# Substitutions in a minibinder against YbeY

The starting design is a 94-residue minibinder with strands and helices, and it has no reliably modelled position on its target, the bacterial endoribonuclease YbeY. Every structure and binding outcome here is a prediction from a modelled interface, not a measurement.

Target: MKQRLSVEVVNRQKKRIPVVLIKKITKDILGNEERIGEIDIVFVDDCEMRELNKKFLKRDYPTDVLAFPLKGGGEVIISTDTALAQAKEYGHSFLDELIILLVHGILHILGYDHSDEMKKKEVEYAKAWCKC

Starting design: MKLVEIDVKARGEKFHLELYKDGTLIIRLSDGTVITVRISREFLKKIGAKGIYAKMMEEIIERAVKKVGPENVSPEVVREVMREMGIPLEEENQ

Predicted structure:
Amino acid sequence: MKQRLSVEVVNRQKKRIPVVLIKKITKDILGNEERIGEIDIVFVDDCEMRELNKKFLKRDYPTDVLAFPLKGGGEVIISTDTALAQAKEYGHSFLDELIILLVHGILHILGYDHSDEMKKKEVEYAKAWCKC
Amino acid sequence: MKLVEIDVKARGEKFHLELYKDGTLIIRLSDGTVITVRISREFLKKIGAKGIYAKMMEEIIERAVKKVGPENVSPEVVREVMREMGIPLEEENQ
């Protein structure tokens, strides 16, 4: 009998997503943070992100990533269009930017705010998984 | 199958909400009152995101409490709020 992390990746947009890597990174973070549960990672384009924000979310959330803590887990929604634009602006790869946004979203699900502790963990996970 | 479950606190009152894949939304008030409404399944499939469902459910409660106060939240108020939010409901009685 196993009690395990359950990670699902849902790609709702056209860019390729390295699903196996995304799951591996997510499981690594949750394991290091000693969490179990069901985590959904959803990739959307900017059109869908704007619709979700306009139609259903009237709260001040970042447009590049949305993070929802839920009972028994959580959900992270990432705009790949915004990630690509930010990767160009910051001078690193699209994959590295996806990883950075993923780490950010997961740490929010885990209850971190924009503290120094969260920034430290973001750097640690980026060093572990990004090439930049 | 349960899609998402949340607790909402509004003006000191606690509401427990459960949303199911078949469109059933159950709202439990602290006094034991249970409100049940049906959301269009097609609408839920179009959204397909648990976090968005959760925010939608929070907004329903916040608007209902603002409209009538937490003690006066009723099926009729919930349905009106959902209509105002553009959430399509399924008819239960023909």

Each mutant is built on and compared with the template, the best design so far. Residues belong to the binder unless marked as the target's.

## Glu5Asp/Phe43Gly

Glu5 lies in the first strand and Phe43 in the first helix, neither with assignable contacts. The predicted verdict is detrimental. The mutant also lacks a dependable pose, though glycine generally destabilizes helices.

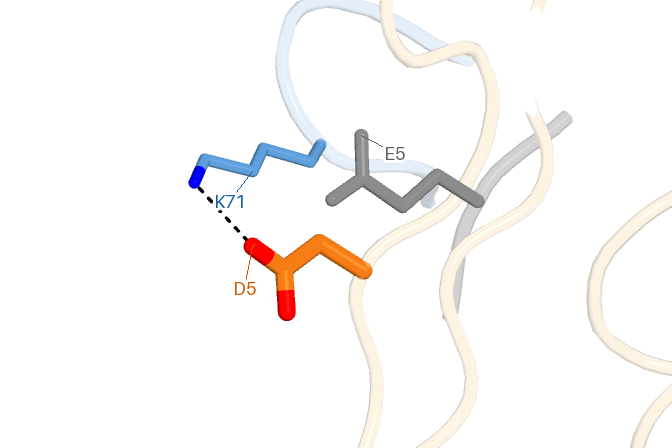
Glu5Asp near target Lys71, with the old side chain gray, the new one orange and target residues blue. Each close-up shows one of several predicted models, with close polar atoms joined by dashes; the description keeps to bonds found in a majority of the models.

## Ala54His/Glu62Tyr

Both positions are in the second helix, with no known partners. The change decreases predicted affinity. Docking stays uncertain, so contacts offer no explanation.

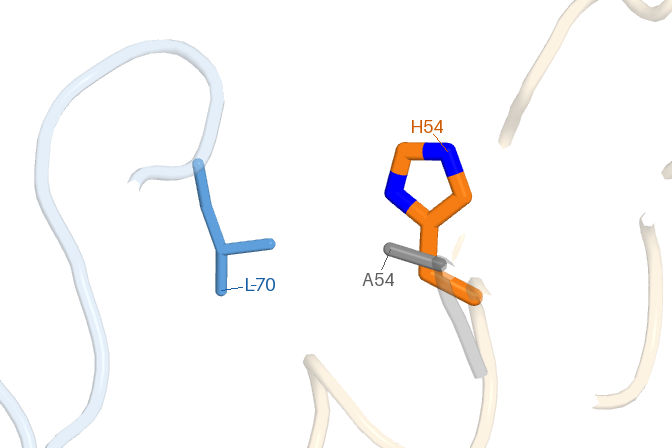
Ala54His near target Leu70.

## Phe43Leu/Ala49Asn/Lys55Glu

These substitutions span the first helix, the following loop and the second helix, all unplaced on the target. For this mutant, computed binding is lower. With no trustworthy pose, the charge reversal at 55 cannot be singled out.

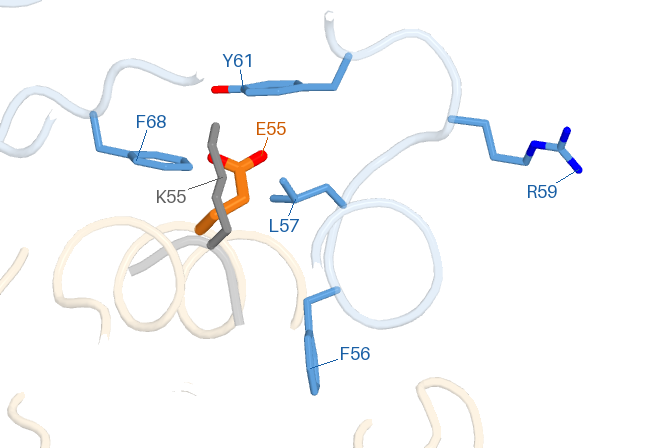
Lys55Glu with target Phe56, Leu57 and Phe68.

## Lys50Tyr/Ala54Arg

Lys50 and Ala54, a turn apart in the second helix, have no established contacts. Given this pair, the model expects diminished binding. Moving the positive charge along the helix produces no clear placement.

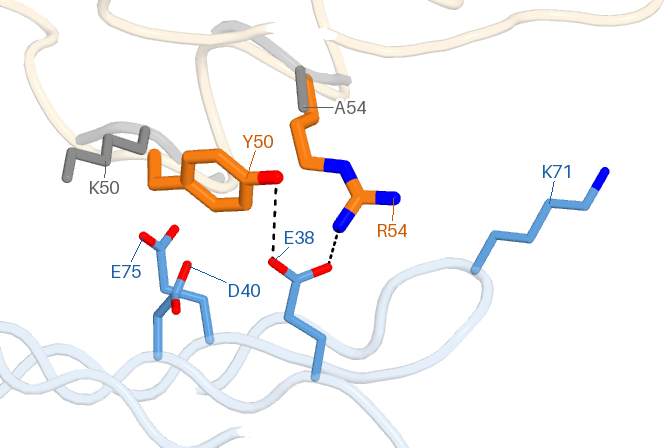
Lys50Tyr/Ala54Arg near target Glu38, Asp40 and Glu75, with the old binder laid onto the new pose.

## Ile47Leu/Lys55Leu

Ile47 in the first helix and Lys55 in the second have no defined partners. The leucines yield a looser predicted binder. The added hydrophobicity leaves docking unresolved.

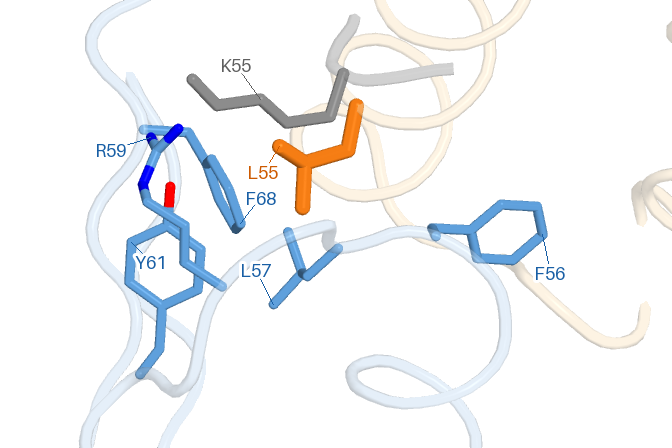
Lys55Leu with target Phe56, Leu57 and Phe68.

## Arg11Asn/Gly51Ala

Arg11 is in a loop and Gly51 early in the second helix, with contacts unknown. The computed effect is detrimental. No credible interface emerges to show why.

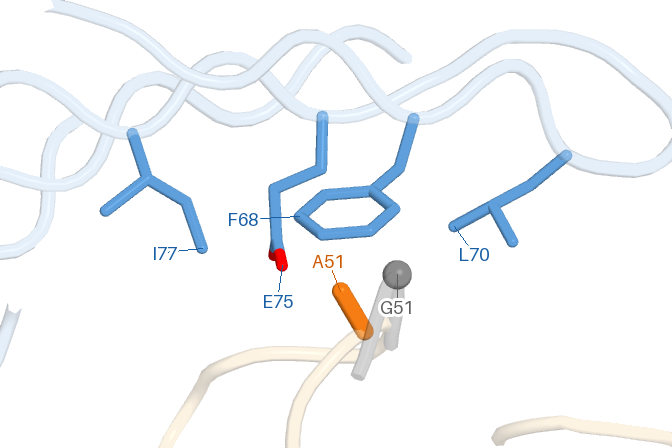
Gly51Ala with target Phe68, Leu70, Glu75 and Ile77.

## Glu5Lys/Ile47Val

This pair reverses a first-strand charge and shortens a first-helix side chain, neither with a known partner. It decreases modelled affinity. The pose is still uncertain, and the starting design remains the template.

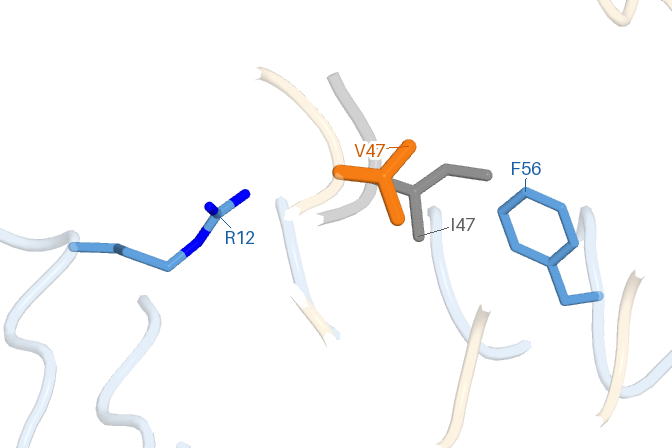
Ile47Val near target Arg12 and Phe56.

## Ala49Met/Ser74Thr

Ala49 and Ser74 are loop residues without assignable contacts. For this mutant, predicted binding is far higher, and it becomes the template.

The binder now has a well-defined pose. Met49 rests against target Val42, Leu52, Glu75 and Ile77, while Thr74 makes no consistent contact. Methionine's long, flexible side chain probably reaches nonpolar surface that alanine cannot, although the two substitutions are not tested separately.

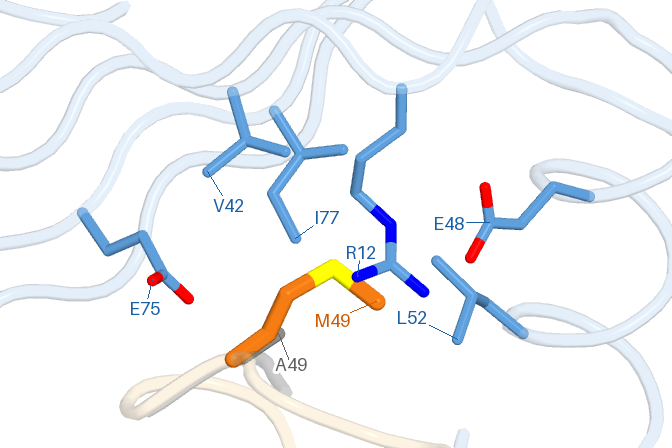
Ala49Met with target Val42, Leu52, Glu75 and Ile77.

## Ala54Leu/Met56Phe

In the second helix, Ala54 grazes target Leu70 and Met56 lies against target Phe56. Given these larger side chains, expected binding is diminished.

Leu54 packs against target Leu70, and the new phenylalanine keeps methionine's partner. Lys50 also gains target Leu70 but loses its salt bridge to target Glu38, which may outweigh the extra packing.

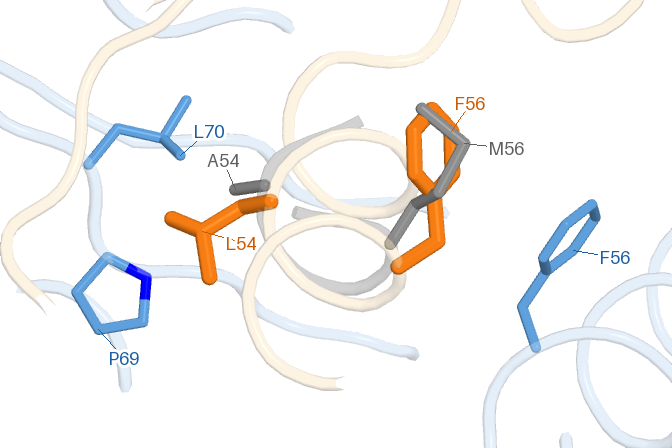
Ala54Leu/Met56Phe with target Phe56, Pro69 and Leu70.

## Val4Ala/Met49Asn/Ile52Val

First-strand Val4 brushes target Leu70, and Met49 covers the patch around target Val42. Ile52, in the second helix, meets target Leu52, Phe56, Phe68 and Ile77. The substitutions yield a far looser predicted binder.

The defined pose disappears. All three remove nonpolar bulk, and the losses at the well-packed positions 49 and 52 probably matter most.

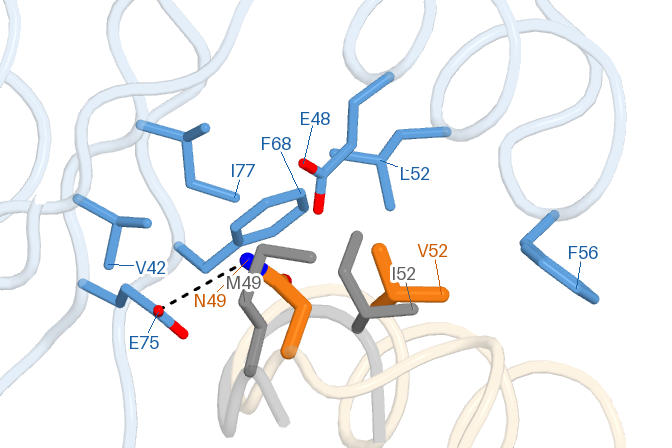
Met49Asn/Ile52Val with target Val42, Leu52, Phe56, Phe68 and Ile77.

## Leu29Lys/Gly86Glu/Glu91Asp

Leu29 is in the third strand, and Gly86 and Glu91 are loop residues near the C-terminus. None touches the target consistently. The predicted verdict is beneficial, and all three carry forward.

The new residues make no persistent contacts either, so the interface does not explain the gain.

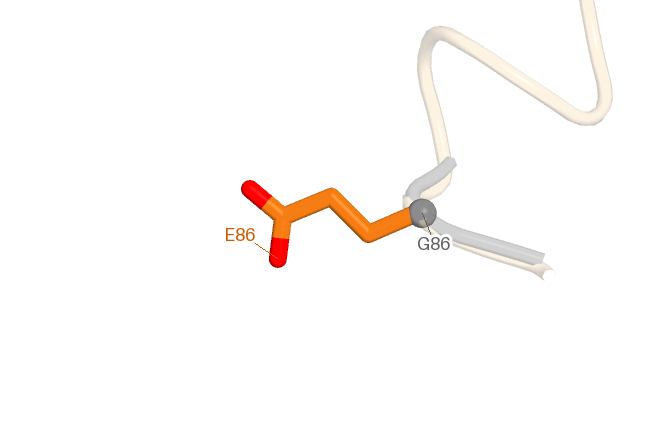
Gly86Glu, with no target residue close enough to draw.

## Lys50Glu/Gly51Ser/Ile52Val

At the start of the second helix, Lys50 forms salt bridges with target Asp40 and, in this template, Glu38. The backbones of Lys50 and Gly51 hydrogen-bond to target Glu75, and Ile52 sits on the hydrophobic patch. The triple change sharply decreases predicted affinity.

The mutant no longer docks reliably. Glutamate would face acidic neighbors, serine may crowd a close backbone approach, and valine offers less packing. Any of these could contribute.

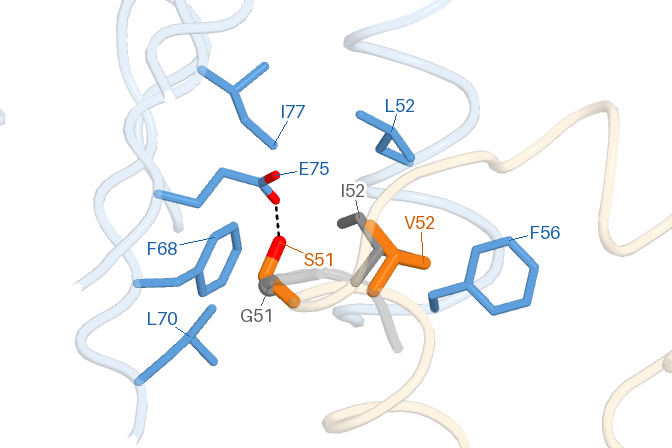
Gly51Ser/Ile52Val with target Leu52, Phe56, Phe68, Glu75 and Ile77.

## Lys50Asp/Met56Ile

Lys50 pairs with target Glu38 and Asp40, while Met56 contacts target Phe56. For this mutant, computed binding is lower.

Asp50 keeps the backbone hydrogen bond but puts a negative charge beside target Asp40, and Ile56 retains its packing partner. Lys55 gains contacts with target Tyr61 and Phe68, while Asp7 loses its salt bridge to target Lys71. Exchanging attraction for repulsion at 50 is the likeliest cost.

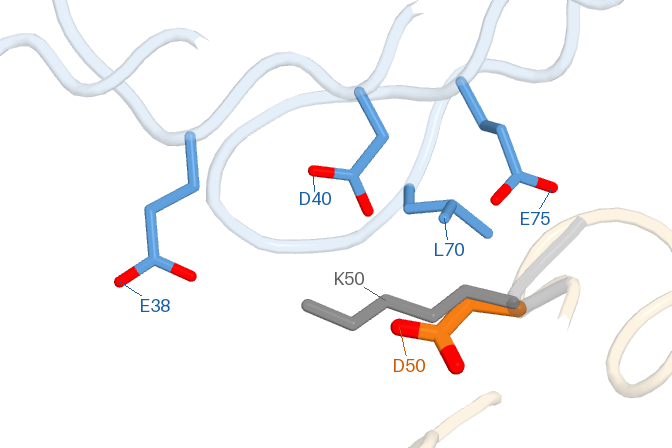
Lys50Asp with target Glu38, Asp40 and Glu75.

## Ile52Tyr/Glu59Leu

Ile52 touches target Leu52, Phe56, Phe68 and Ile77. Two turns along the helix, Glu59 forms a salt bridge with target Lys58. Given this pair, the model expects improved binding, making it the template.

Tyr52 gives up target Phe68 but adds target Leu57 and Leu66, plus a hydrogen bond to target Asn53. Leu59 trades the salt bridge for packing against target Phe56. Met49 shifts from target Leu52 and Glu75 toward target Arg12 and Val44, and Phe43 meets target Lys55. Tyrosine plausibly suits a hydrophobic patch with a polar edge, though either substitution could supply the gain.

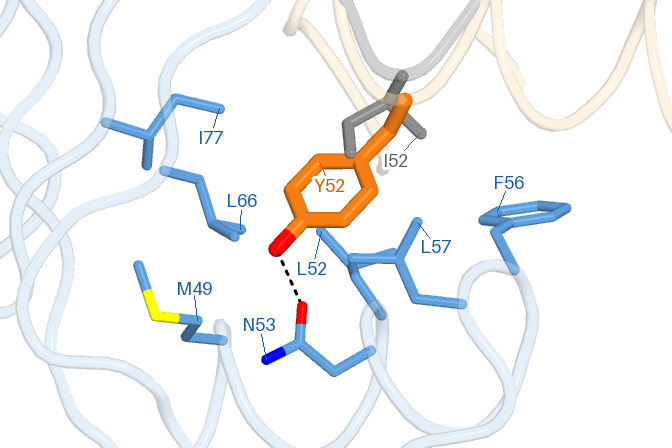
Ile52Tyr with target Leu52, Asn53, Phe56, Leu57, Leu66 and Ile77.

## Glu5Leu/Leu59Asp

Glu5 both lies against target Lys71 and pairs with its charge, while Leu59 contacts target Phe56. The substitutions yield a looser predicted binder.

Leu5 keeps the packing but cannot form the salt bridge, and Asp59 only skims target Lys58. Each position gives up an interaction, so both may contribute.

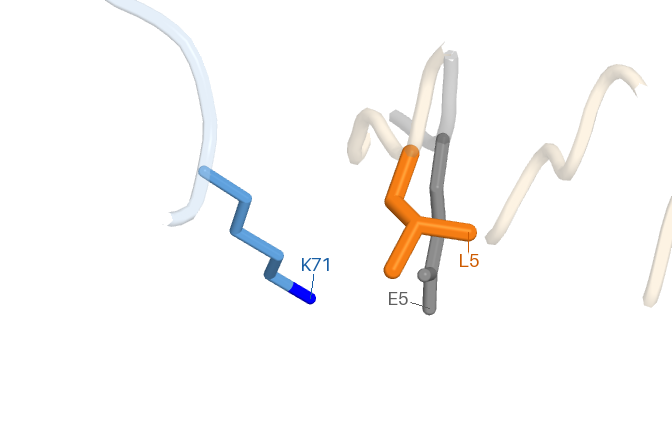
Glu5Leu beside target Lys71.

## Asp7Val/Tyr52Leu

First-strand Asp7 forms a salt bridge with target Lys71, and Tyr52 spans the hydrophobic patch to reach target Asn53. The predicted verdict is strongly detrimental.

Val7 has no lasting contact. The binder's Leu52 touches only target Leu52, Phe68 and Ile77, with no hydrogen bond. Met49 regains target Leu52 but loses target Val44, Lys50 leaves target Leu70, and Met85 loses its backbone hydrogen bond to target Lys55. Losing the ring and the charge together apparently unsettles the wider interface.

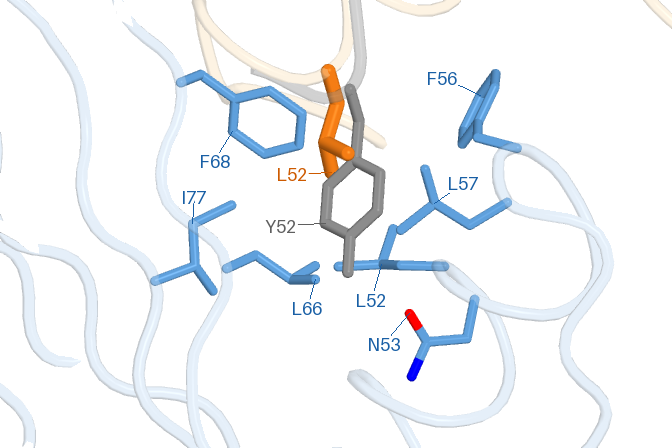
Tyr52Leu with target Leu52, Asn53, Phe56, Phe68 and Ile77.

## His16Tyr/Lys50Arg

His16, in the second strand, just reaches target Lys71. Lys50 pairs with target Asp40, lies against target Leu70 and bonds through its backbone to target Glu75. The change leaves predicted affinity about the same, so the template stays.

Arg50 preserves those interactions and adds a hydrogen bond to the backbone of target Glu38. Tyr16 makes no regular contact, and Glu5 loses its salt bridge to target Lys71. Either basic residue seems acceptable at 50, though gains and losses may be cancelling.

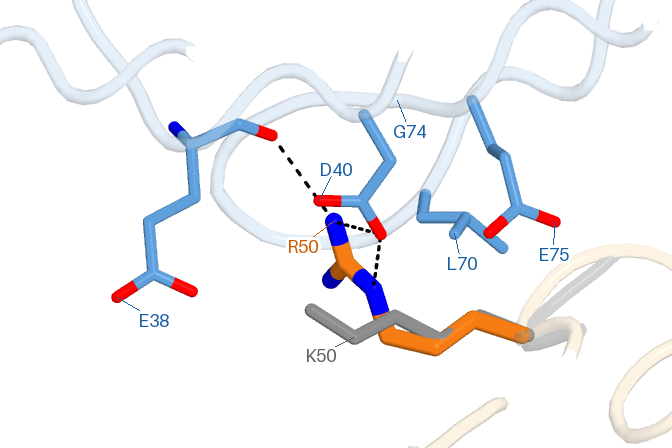
Lys50Arg with target Glu38, Asp40, Leu70 and Glu75.

## Glu5Ile/Leu59Glu/Glu86Gln

Glu5 pairs with target Lys71, Leu59 rests on target Phe56, and Glu86 lightly touches target Lys55. For this mutant, modelled binding is lower.

Ile5 retains only packing, and Gln86 stays marginal. Glu59 restores the salt bridge to target Lys58 but leaves target Phe56. As with Glu5Leu/Leu59Asp, the decline may come from the lost charge at 5, the lost packing at 59, or both.

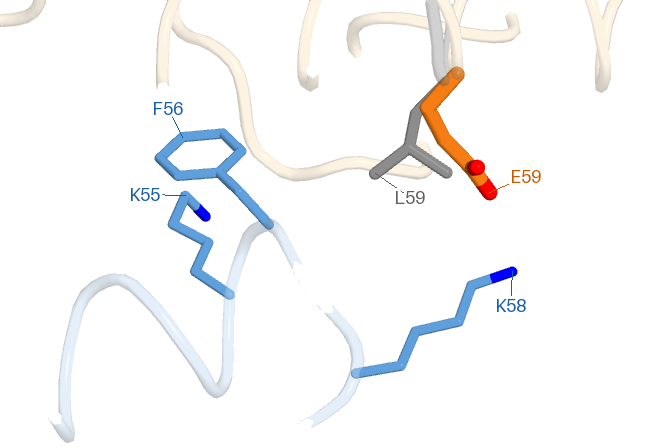
Leu59Glu with target Lys55, Phe56 and Lys58.

## Tyr52Ala/Glu86Gly

Tyr52 sits at the heart of the hydrophobic interface, while Glu86 grazes target Lys55. Given this pair, expected binding is greatly diminished.

Ala52 reaches only target Phe56, and Gly86 has no stable contact. Phe43 and Met85 lose target Lys55, and Met49 loses target Val44. The missing ring is probably the main cost, but this mutant also reverses Gly86Glu, part of an earlier unexplained gain.

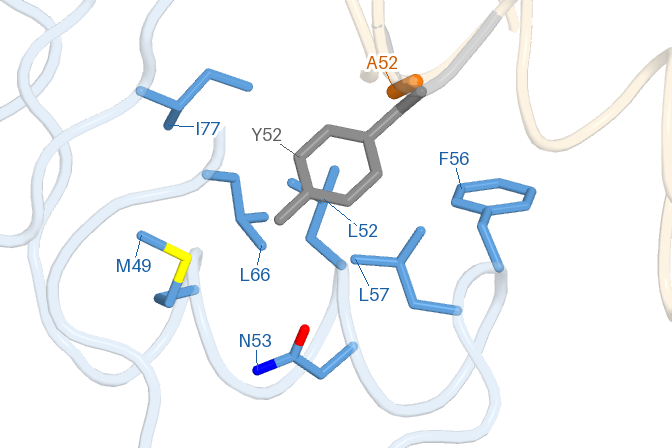
Tyr52Ala with target Leu52, Asn53, Phe56, Leu57, Leu66 and Ile77.

## The final design

The best design carries Leu29Lys/Ala49Met/Ile52Tyr/Glu59Leu/Ser74Thr/Gly86Glu/Glu91Asp. It has a confidently modelled interface and is predicted to bind far better than the start.

Final design: MKLVEIDVKARGEKFHLELYKDGTLIIRKSDGTVITVRISREFLKKIGMKGYYAKMMELIIERAVKKVGPENVTPEVVREVMREMEIPLEDENQ

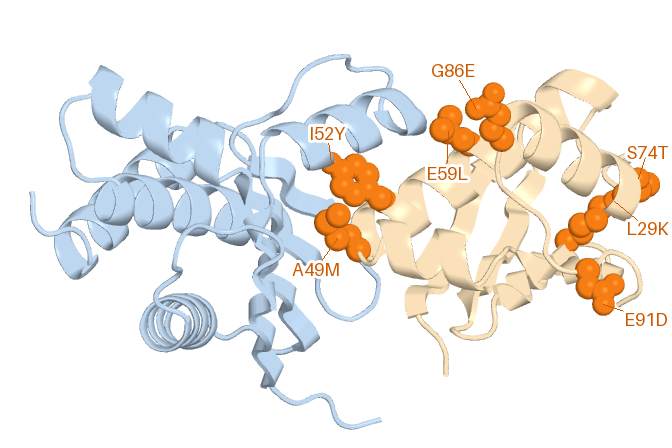
The final complex, with the target pale blue, the binder pale orange and side chains that differ from the start as orange spheres.

## What YbeY wants from a binder

The predictions favor large, mostly nonpolar side chains where the target's helical and strand surfaces meet. Met49 covers target Val42, Val44 and Ile77. Tyr52 spans target Leu52, Phe56, Leu57, Leu66 and Ile77, with a hydrogen bond to target Asn53. Ile47, Met56 and Leu59 surround target Phe56, and Lys55 lies against target Leu57 and Phe68.

Around this core, they favor complementary charges: lysine or arginine at 50 for target Asp40, and acids at 5 and 7 for target Lys71. Backbone hydrogen bonds join positions 46 and 47 to target Arg12, 50 and 51 to target Glu75, and 85 to target Lys55.

The models argue against small or polar replacements at 49, shrinking 52, acids at 50 or 59, and hydrophobic replacements at 5 or 7. Because every mutant combines substitutions, these preferences are inferences from recurring patterns and contacts.